# Shaping a nanobody against a HesA/MoeB/ThiF family protein

The target is a HesA/MoeB/ThiF family protein from Nitrospirota, possibly a single domain of it. The site combines a helix near its N-terminus with neighbouring loops and helix ends, presenting both charged and nonpolar side chains.

Target sequence: MMLQGFTMEHQQKLKASTALIAGVGGLGGTAALYLAMAGIGKMVFIHSGDLTLSNMNRQILMKHGWIGKSRVIQAKKTITEINPDVDVEIIDERFTEQNVGRFLDGTDIVLSARPNFHERRLLNRACVDNKVPMVEAAMNGMEGYLFNIVPGMTPCLNCVFPDDNPEWEELGFAVLGAVSGTLGCMMSIEAIKLLTGYGKPLRSEMLVFNTMNMDFRKLKTLKDAQCKVCGR

Starting nanobody, 114 residues: QVQLVETGGGLVQPGGSLRLSCTASGFTLSDFRVTWYRQAPGKQRELVAVIRPAGGSTNYTDSVRGRFTISRDNTKNMVYLQMNSLKPEDTAVYYCNVATINSWGQGTQVTVSS

Here is the predicted structure of the unmutated complex.
């Protein structure tokens, strides 16, 4: 079935693209699923550690029989079964200052789905330095946000959340899996729009939402000319 | 406000060479992934070559691999497409594109004929 306005040139651009999925949990796993179904050419999954029972409420790529085994290996198997034409590379690591830059080689977009701001800030700096767009999304309970970082055009993560001692908590709180699924789907939509030029991606705007009452708003984001990350 | 402009097209004999240029105004081109497309008469627009932001890799469609080279000159805010060993089937309007900001140039005509 052809999406109206989505052309062969959009499809070719998507097929020629590599997305780095920084975390294959509730957000990143859902985004990866729909990027694979859309026909992205390559994905790189970066997620450390083994599957636990508590992950099963939101990590859509995971199967119960893999509890205690590598998450990225299972995620790759699931994606390959859905679309064998997608090239999937896996990296069972956490991000560090030493490794994050090299993971971006050959990457056209990063989906930022780590459960902590330390790794998100490492990703942000690496993406800004290497001029790789990043889709940033996070949730806490029934609330969340989504915005794009397009180096050279938009505020970066540090512009929006300028905090060397982050006030933001880890996103590992108990969550309703449908909320992370909703946000992961929106992340995949933003990625497709940025990679292909189809539609209108968020630029210098942040979507904030609360699914308890279905309140969705767009807020303008402001670039800090003196930002320690993107201001130089 | 932002703009891409292609130049360097023209008429050339089979086996000849041309270099296309893509220049940008309103933004720094080296910050972006740049794609060359082409559209032959009566055909759909097709991807030709891709170059990632400065320091990044390149990719090509099979029909031009080994004959075309995409490159950039960051000091001039330009991206180039060097086209060697040109064939009549390379005849097309060539466009440069930056998808993340949905920016296209107006195109430059390349005609390969004797």
């Amino acid at each position: 079935m052809m999406l109206q306005g989505f052309t062969m040139e959009h499809q070719q651009k998507l097929k020629a693209s590599t997305a780095l999925i920084a975390g294959v949990g509730g957000l990143g796993g859902t985004a990866a699923l729909y990027l694979a179904m859309a026909g992205i050419g390559k994905m790189v999954f970066i997620h450390s550690g083994d599957l636990t029972l508590s992950n099963m409420n939101r990590q859509i790529l995971m199967k119960h029989g893999w509890i205690g085994k590598s998450r990225v290996i299972q995620a790759k198997k699931t994606i390959t079964e859905i679309n064998p034409d997608v090239d999937v590379e896996i990296i069972d690591e956490r991000f560090t200052e030493q490794n994050v830059g090299r993971f971006l080689d050959g990457t056209d977009i990063v989906l930022s789905a780590r459960p902590n701001f330390h790794e998100r800030r490492l990703l942000n700096r690496a993406c800004v330095d290497n001029k790789v767009p990043m889709v940033e999304a996070a949730m806490n309970g029934m609330e969340g946000y989504l915005f794009n970082i397009v180096p050279g055009m938009t505020p970066c993560l540090n512009c929006v959340f300028p905090d060397d001692n982050p006030e933001w908590e880890e996103l590992g709180f108990a969550v309703l899996g449908a909320v992370s699924g909703t946000l992961g789907c929106m992340m995949s939509i933003e990625a497709i729009k940025l990679l292909t030029g189809y539609g209108k991606p968020l630029r210098s705007e942040m979507l904030v939402f609360n699914t308890m009452n279905m309140d969705f708003r767009k807020l303008k984001t402001l670039k800090d000319a003196q930002c320690k990350v993107c201001g130089r | 406000q932002v703009q891409l402009v292609e130049t360097g097209g023209g008429l050339v004999q089979p086996g000849g060479s041309l270099r296309l240029s893509c220049t940008a105004s309103g933004f720094t081109l080296s910050d972006f992934r740049v794609t060359w497309y082409r559209q032959a008469p009566g055909k759909q627009r097709e991807l030709v070559a891709v170059i990632r932001p400065a320091g990044g890799s390149t990719n090509y469609t099979d029909s031009v691999r080994g004959r075309f080279t995409i490159s950039r000159d960051n000091t001039k805010n330009m991206v180039y497409l060097q086209m060697n060993s040109l064939k009549p089937e390379d005849t097309a309007v060539y466009y440069c594109n930056v998808a993340t900001i949905n920016s296209w140039g107006q195109g430059t005509q390349v005609t390969v004929s004797s």

Every structure and binding effect described here is a computed prediction, not a measurement. Numbering is sequential along each chain and follows no antibody scheme. Each step modifies the parent, the best design so far.

## CDR1 and the neighbouring binding loops

The first step is D31N+G56D. Binder D31, in CDR1, forms a salt bridge with target K131, while G56, in CDR2, has no lasting contact. With both replacements, the binder is predicted to grip far worse. No reliable pose emerges. Losing the charge pair may contribute, but the two replacements cannot be separated.

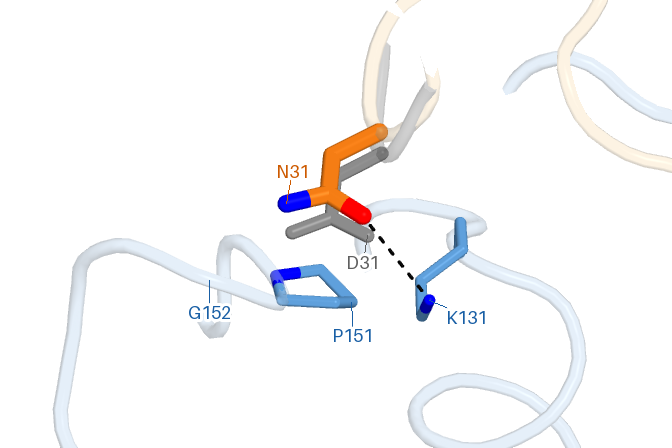
D31N near target K131, P151 and G152, with the old side chain gray, the new one orange and target residues blue. Only one of the repeated predictions is pictured each time, with dashes for its possible hydrogen bonds; the discussion ignores those that don't recur across predictions.

F32L alters the CDR1 ring that rests against target M153. The variant's affinity is estimated to be far below the parent's. Its placement is uncertain, but leucine may lack the broad face that phenylalanine offers methionine.

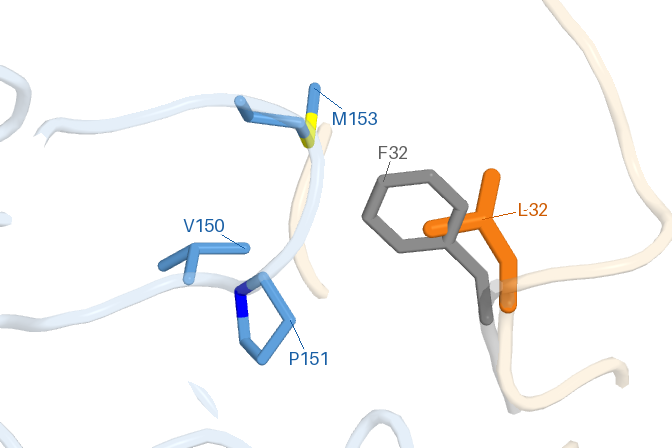
F32L beside target V150, P151 and M153.

A54V+S57T changes CDR2, where A54 has no stable partner and S57 grazes target G106. Grafting the pair onto the parent loosens its predicted grip. V54 finds no partner either, and T57 only brushes target D105 and G106, so the contacts do not explain the loss.

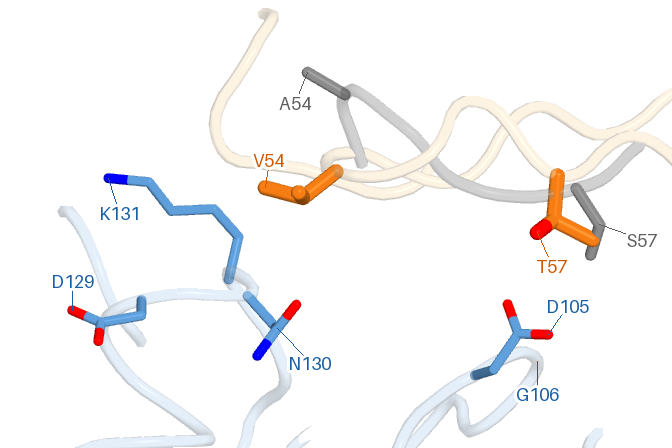
A54V+S57T with target D105, G106, N130 and K131.

N102Y enlarges a CDR3 residue lying against target G197. Should it be adopted, the target is expected to be held far more weakly. The model settles on no dependable pose; perhaps tyrosine is awkward to accommodate here.

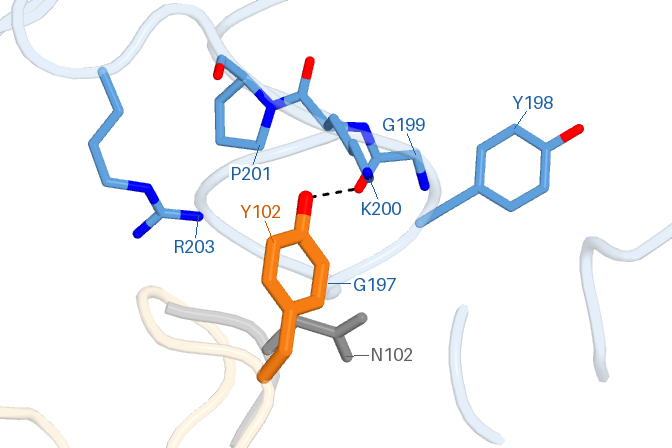
N102Y beside the target stretch from G197 to P201, and R203.

D31S replaces only the aspartate paired with target K131. The variant is predicted to lose affinity. Short, neutral serine merely skims the lysine, suggesting that the salt bridge matters.

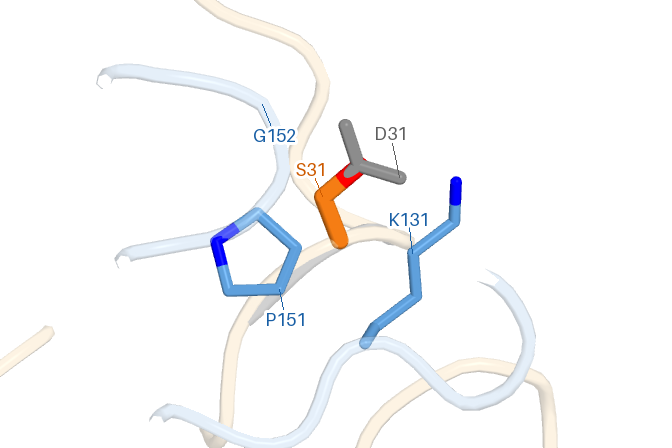
D31S near target K131, P151 and G152.

F32L+T100S+N102L changes three binder residues: F32 meets target M153, T100 touches L194 and makes a backbone hydrogen bond to R203, and N102 meets G197. With these replacements, the modelled grip is far worse, and no trustworthy pose appears. F32L does this alone, so little can be learned about the others. The starting design remains the parent.

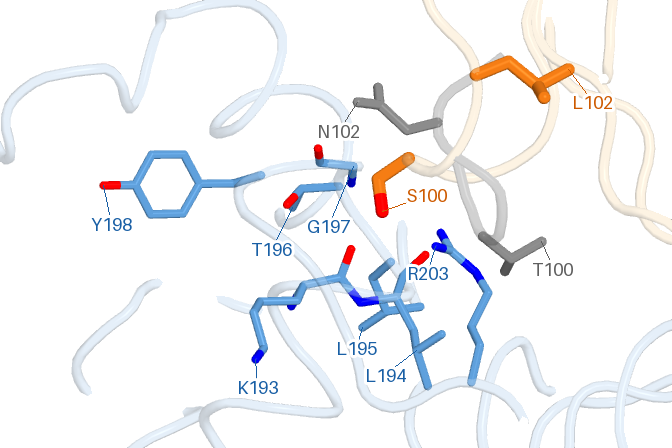
T100S and N102L, laid onto the parent's pose, near target K193 to Y198 and R203.

## CDR2 and the adjoining surface

In S30G+T35S+G55R, only binder T35 starts with a steady contact, against target K13. The variant's affinity is estimated to exceed the parent's, and it becomes the new parent. S35 hydrogen-bonds to K13, R55 reaches target D105, and binder A54 now meets target N130; G30 stays unengaged. A long, positive side chain plausibly suits the acidic D105, although no replacement can take sole credit.

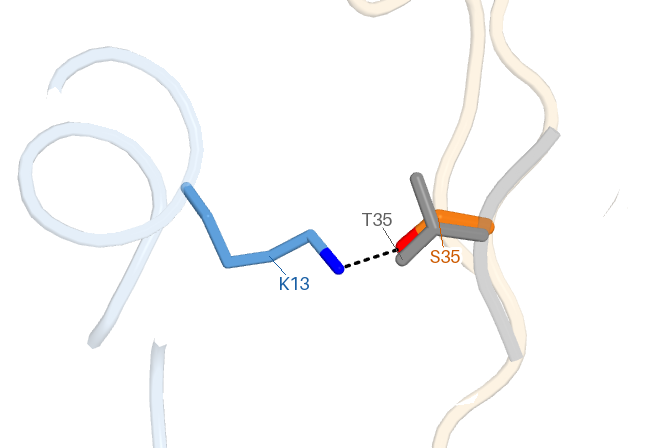
T35S beside target K13.

A54V+N59F follows, with binder A54 now against target N130 and N59 just grazing target A16. Grafting both onto the parent improves its predicted grip, and both are kept. V54 touches target N130 and K131, and F59 covers A16, although binder Y37 loses contact with target K13. Added nonpolar contact probably helps. A54V also appears in an earlier loss, so its value may depend on context, or F59 may supply the gain.

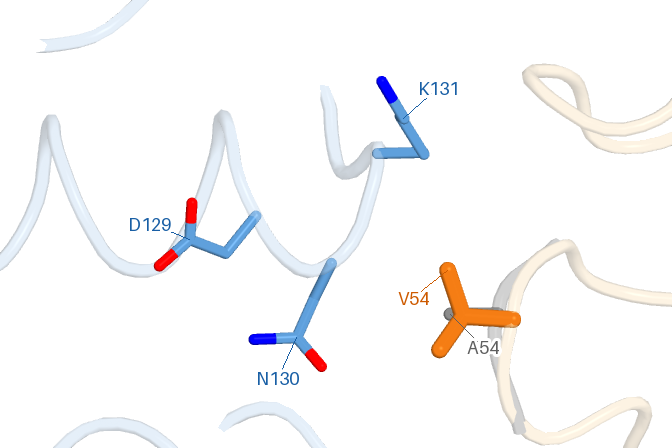
A54V beside target D129, N130 and K131.

## Around target K13 and M153

D31Q+A99L+I101F replaces the binder's partners for target K131, T196 and M153, respectively. Should all three be adopted, the target is expected to be held far more weakly. Q31 touches K131 without a salt bridge, and L99 spreads across target K13, L195 and T196. F101 and binder F32 both lose M153, though binder T100 picks it up. The missing charge pair and disturbed nonpolar patch probably outweigh the new contacts.

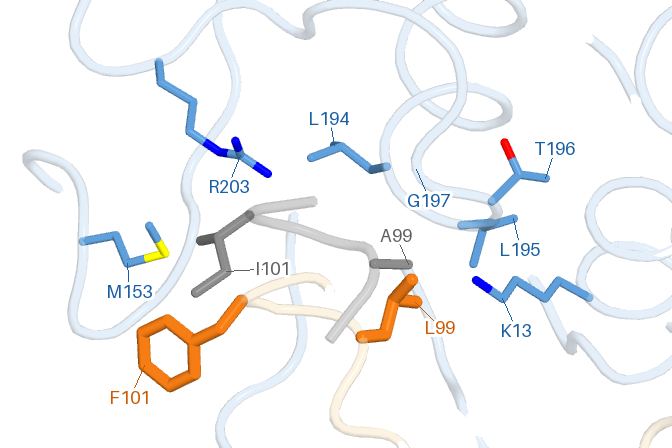
A99L and I101F with target K13, M153, L194 to G197 and R203.

N97D+I101V changes CDR3, where N97 brushes target K13 and I101 leans on M153. The variant is predicted to lose affinity. D97 gains a salt bridge to K13 and V101 still meets M153, but binder S35 loses its hydrogen bond to K13. The cost may lie in stripping water from the new charge, or in valine's smaller surface.

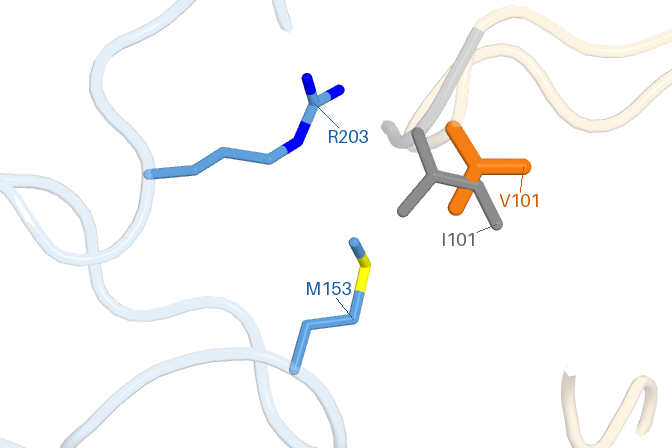
I101V beside target M153 and R203.

R33A truncates a well-connected CDR1 arginine. It forms a salt bridge with target D108 and a hydrogen bond with S17, but also presses against the positive K13. With R33A, the binder is predicted to grip better, making this the new parent. Alanine has no steady contact and binder S35 loses its bond to K13, while binder N102 regains target G197. Relief of repulsion and crowding near K13 probably outweighs the lost bonds, especially since binder R52 also pairs with D108.

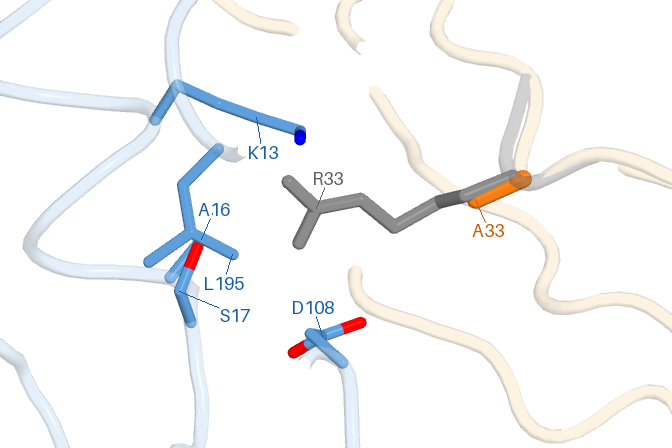
R33A with target K13, A16, S17, D108 and L195.

G30S+A33R+S57T restores two starting residues where the parent has no firm contact, and alters S57, which skims target D105 and G106. The variant's affinity is estimated to be lower than the parent's. S30 and T57 add nothing evident. R33 recovers its bonds but again crowds target K13, and binder R55 loses a hydrogen bond to target N130. This fits the repulsion explanation without isolating it.

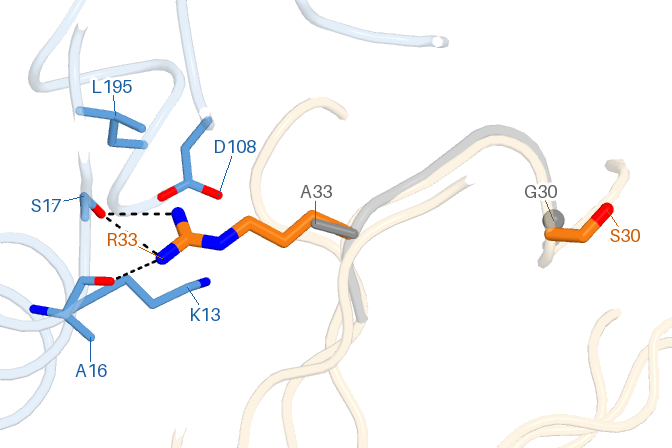
A33R and G30S, with target K13, A16, S17, D108 and L195.

## The CDR3 edge

I101M exchanges the branched side chain against target M153 for a flexible one. Grafting it onto the parent leaves the predicted grip essentially unchanged, and I101 stays. M101 keeps the contact, suggesting that either aliphatic shape serves.

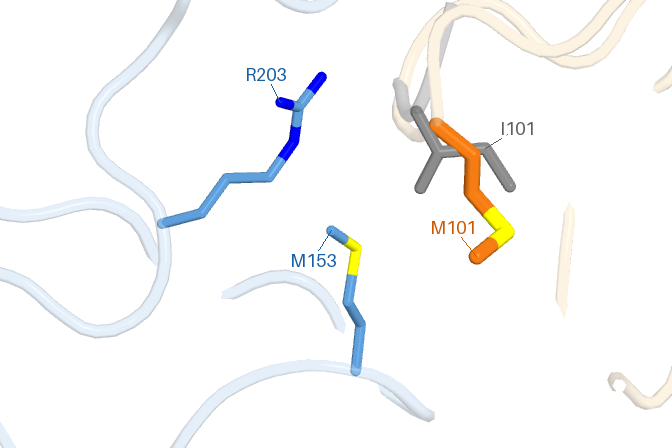
I101M beside target M153 and R203.

D31E+N102F changes the binder's partners for target K131 and G197. Should the pair be adopted, the target is expected to be held more weakly. Yet E31 keeps the salt bridge, and F102 touches target G197, G199, K200, P201 and R203. The contacts do not account for the loss, though it echoes the other aromatic replacement at 102.

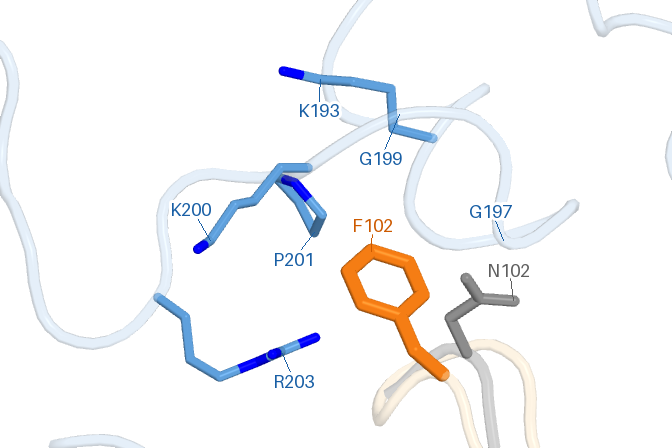
N102F with target K193, G197, G199 to P201 and R203.

S57Y+A99T+I101M alters a light contact with target D105 and G106, along with the binder's partners for T196 and M153. The variant is predicted to lose affinity. Y57 hydrogen-bonds to target D105, T99 does so to K13, and M101 keeps M153. However, binder T100, N102 and W104 lose target L194, G197 and E9, respectively. Since I101M alone is neutral, Y57 or T99 may be unseating the CDR3 side.

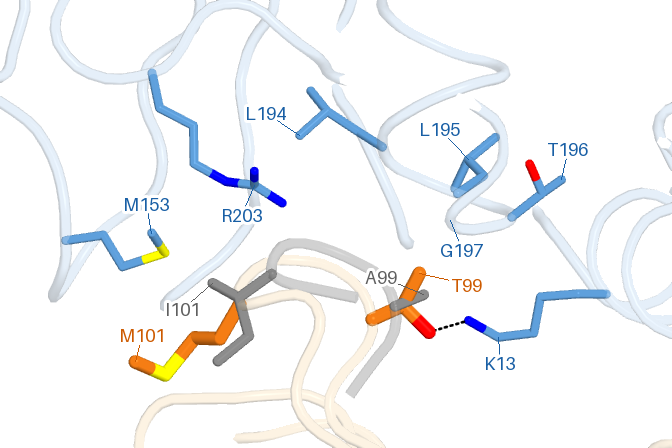
A99T and I101M with target K13, M153, L194 to G197 and R203.

## The whole interface

The best design carries S30G+R33A+T35S+A54V+G55R+N59F. It is predicted to bind far better than the starting nanobody, with a confidently modelled interface.

Final sequence: QVQLVETGGGLVQPGGSLRLSCTASGFTLGDFAVSWYRQAPGKQRELVAVIRPVRGSTFYTDSVRGRFTISRDNTKNMVYLQMNSLKPEDTAVYYCNVATINSWGQGTQVTVSS

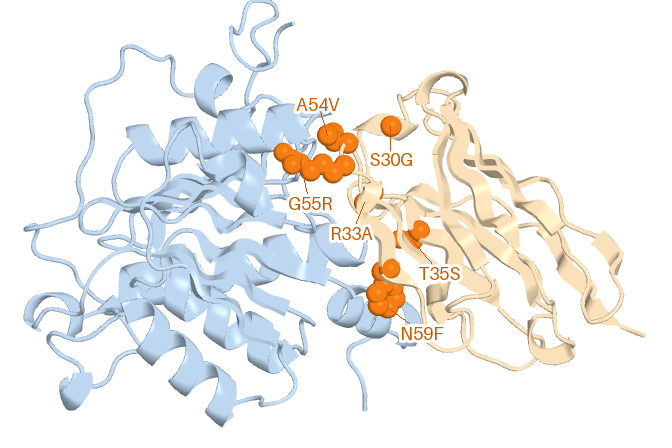
The final complex, with the target pale blue, the binder pale orange and side chains that differ from the start as orange spheres.

The predictions favor an aspartate at binder position 31 for target K131, and phenylalanine at 32 with isoleucine or methionine at 101 around target M153. In CDR2, the favored arrangement has R52 paired with target D108, R55 reaching D105 and N130, and nonpolar V54 and F59 against N130/K131 and A16, although these are not tested singly. Binder framework residues Y37, Q44, R45, L47 and W104 hold the target's N-terminal helix, with R45 pairing with its E9. In CDR3, the modest side chains A99, T100 and N102 follow target L194 to G197.

The models prefer a small, neutral residue at binder position 33, beside target K13. They argue against arginine there, a neutral residue at 31, leucine at 32 and aromatics at 102. Extra salt bridges or hydrogen bonds do not by themselves improve predicted binding.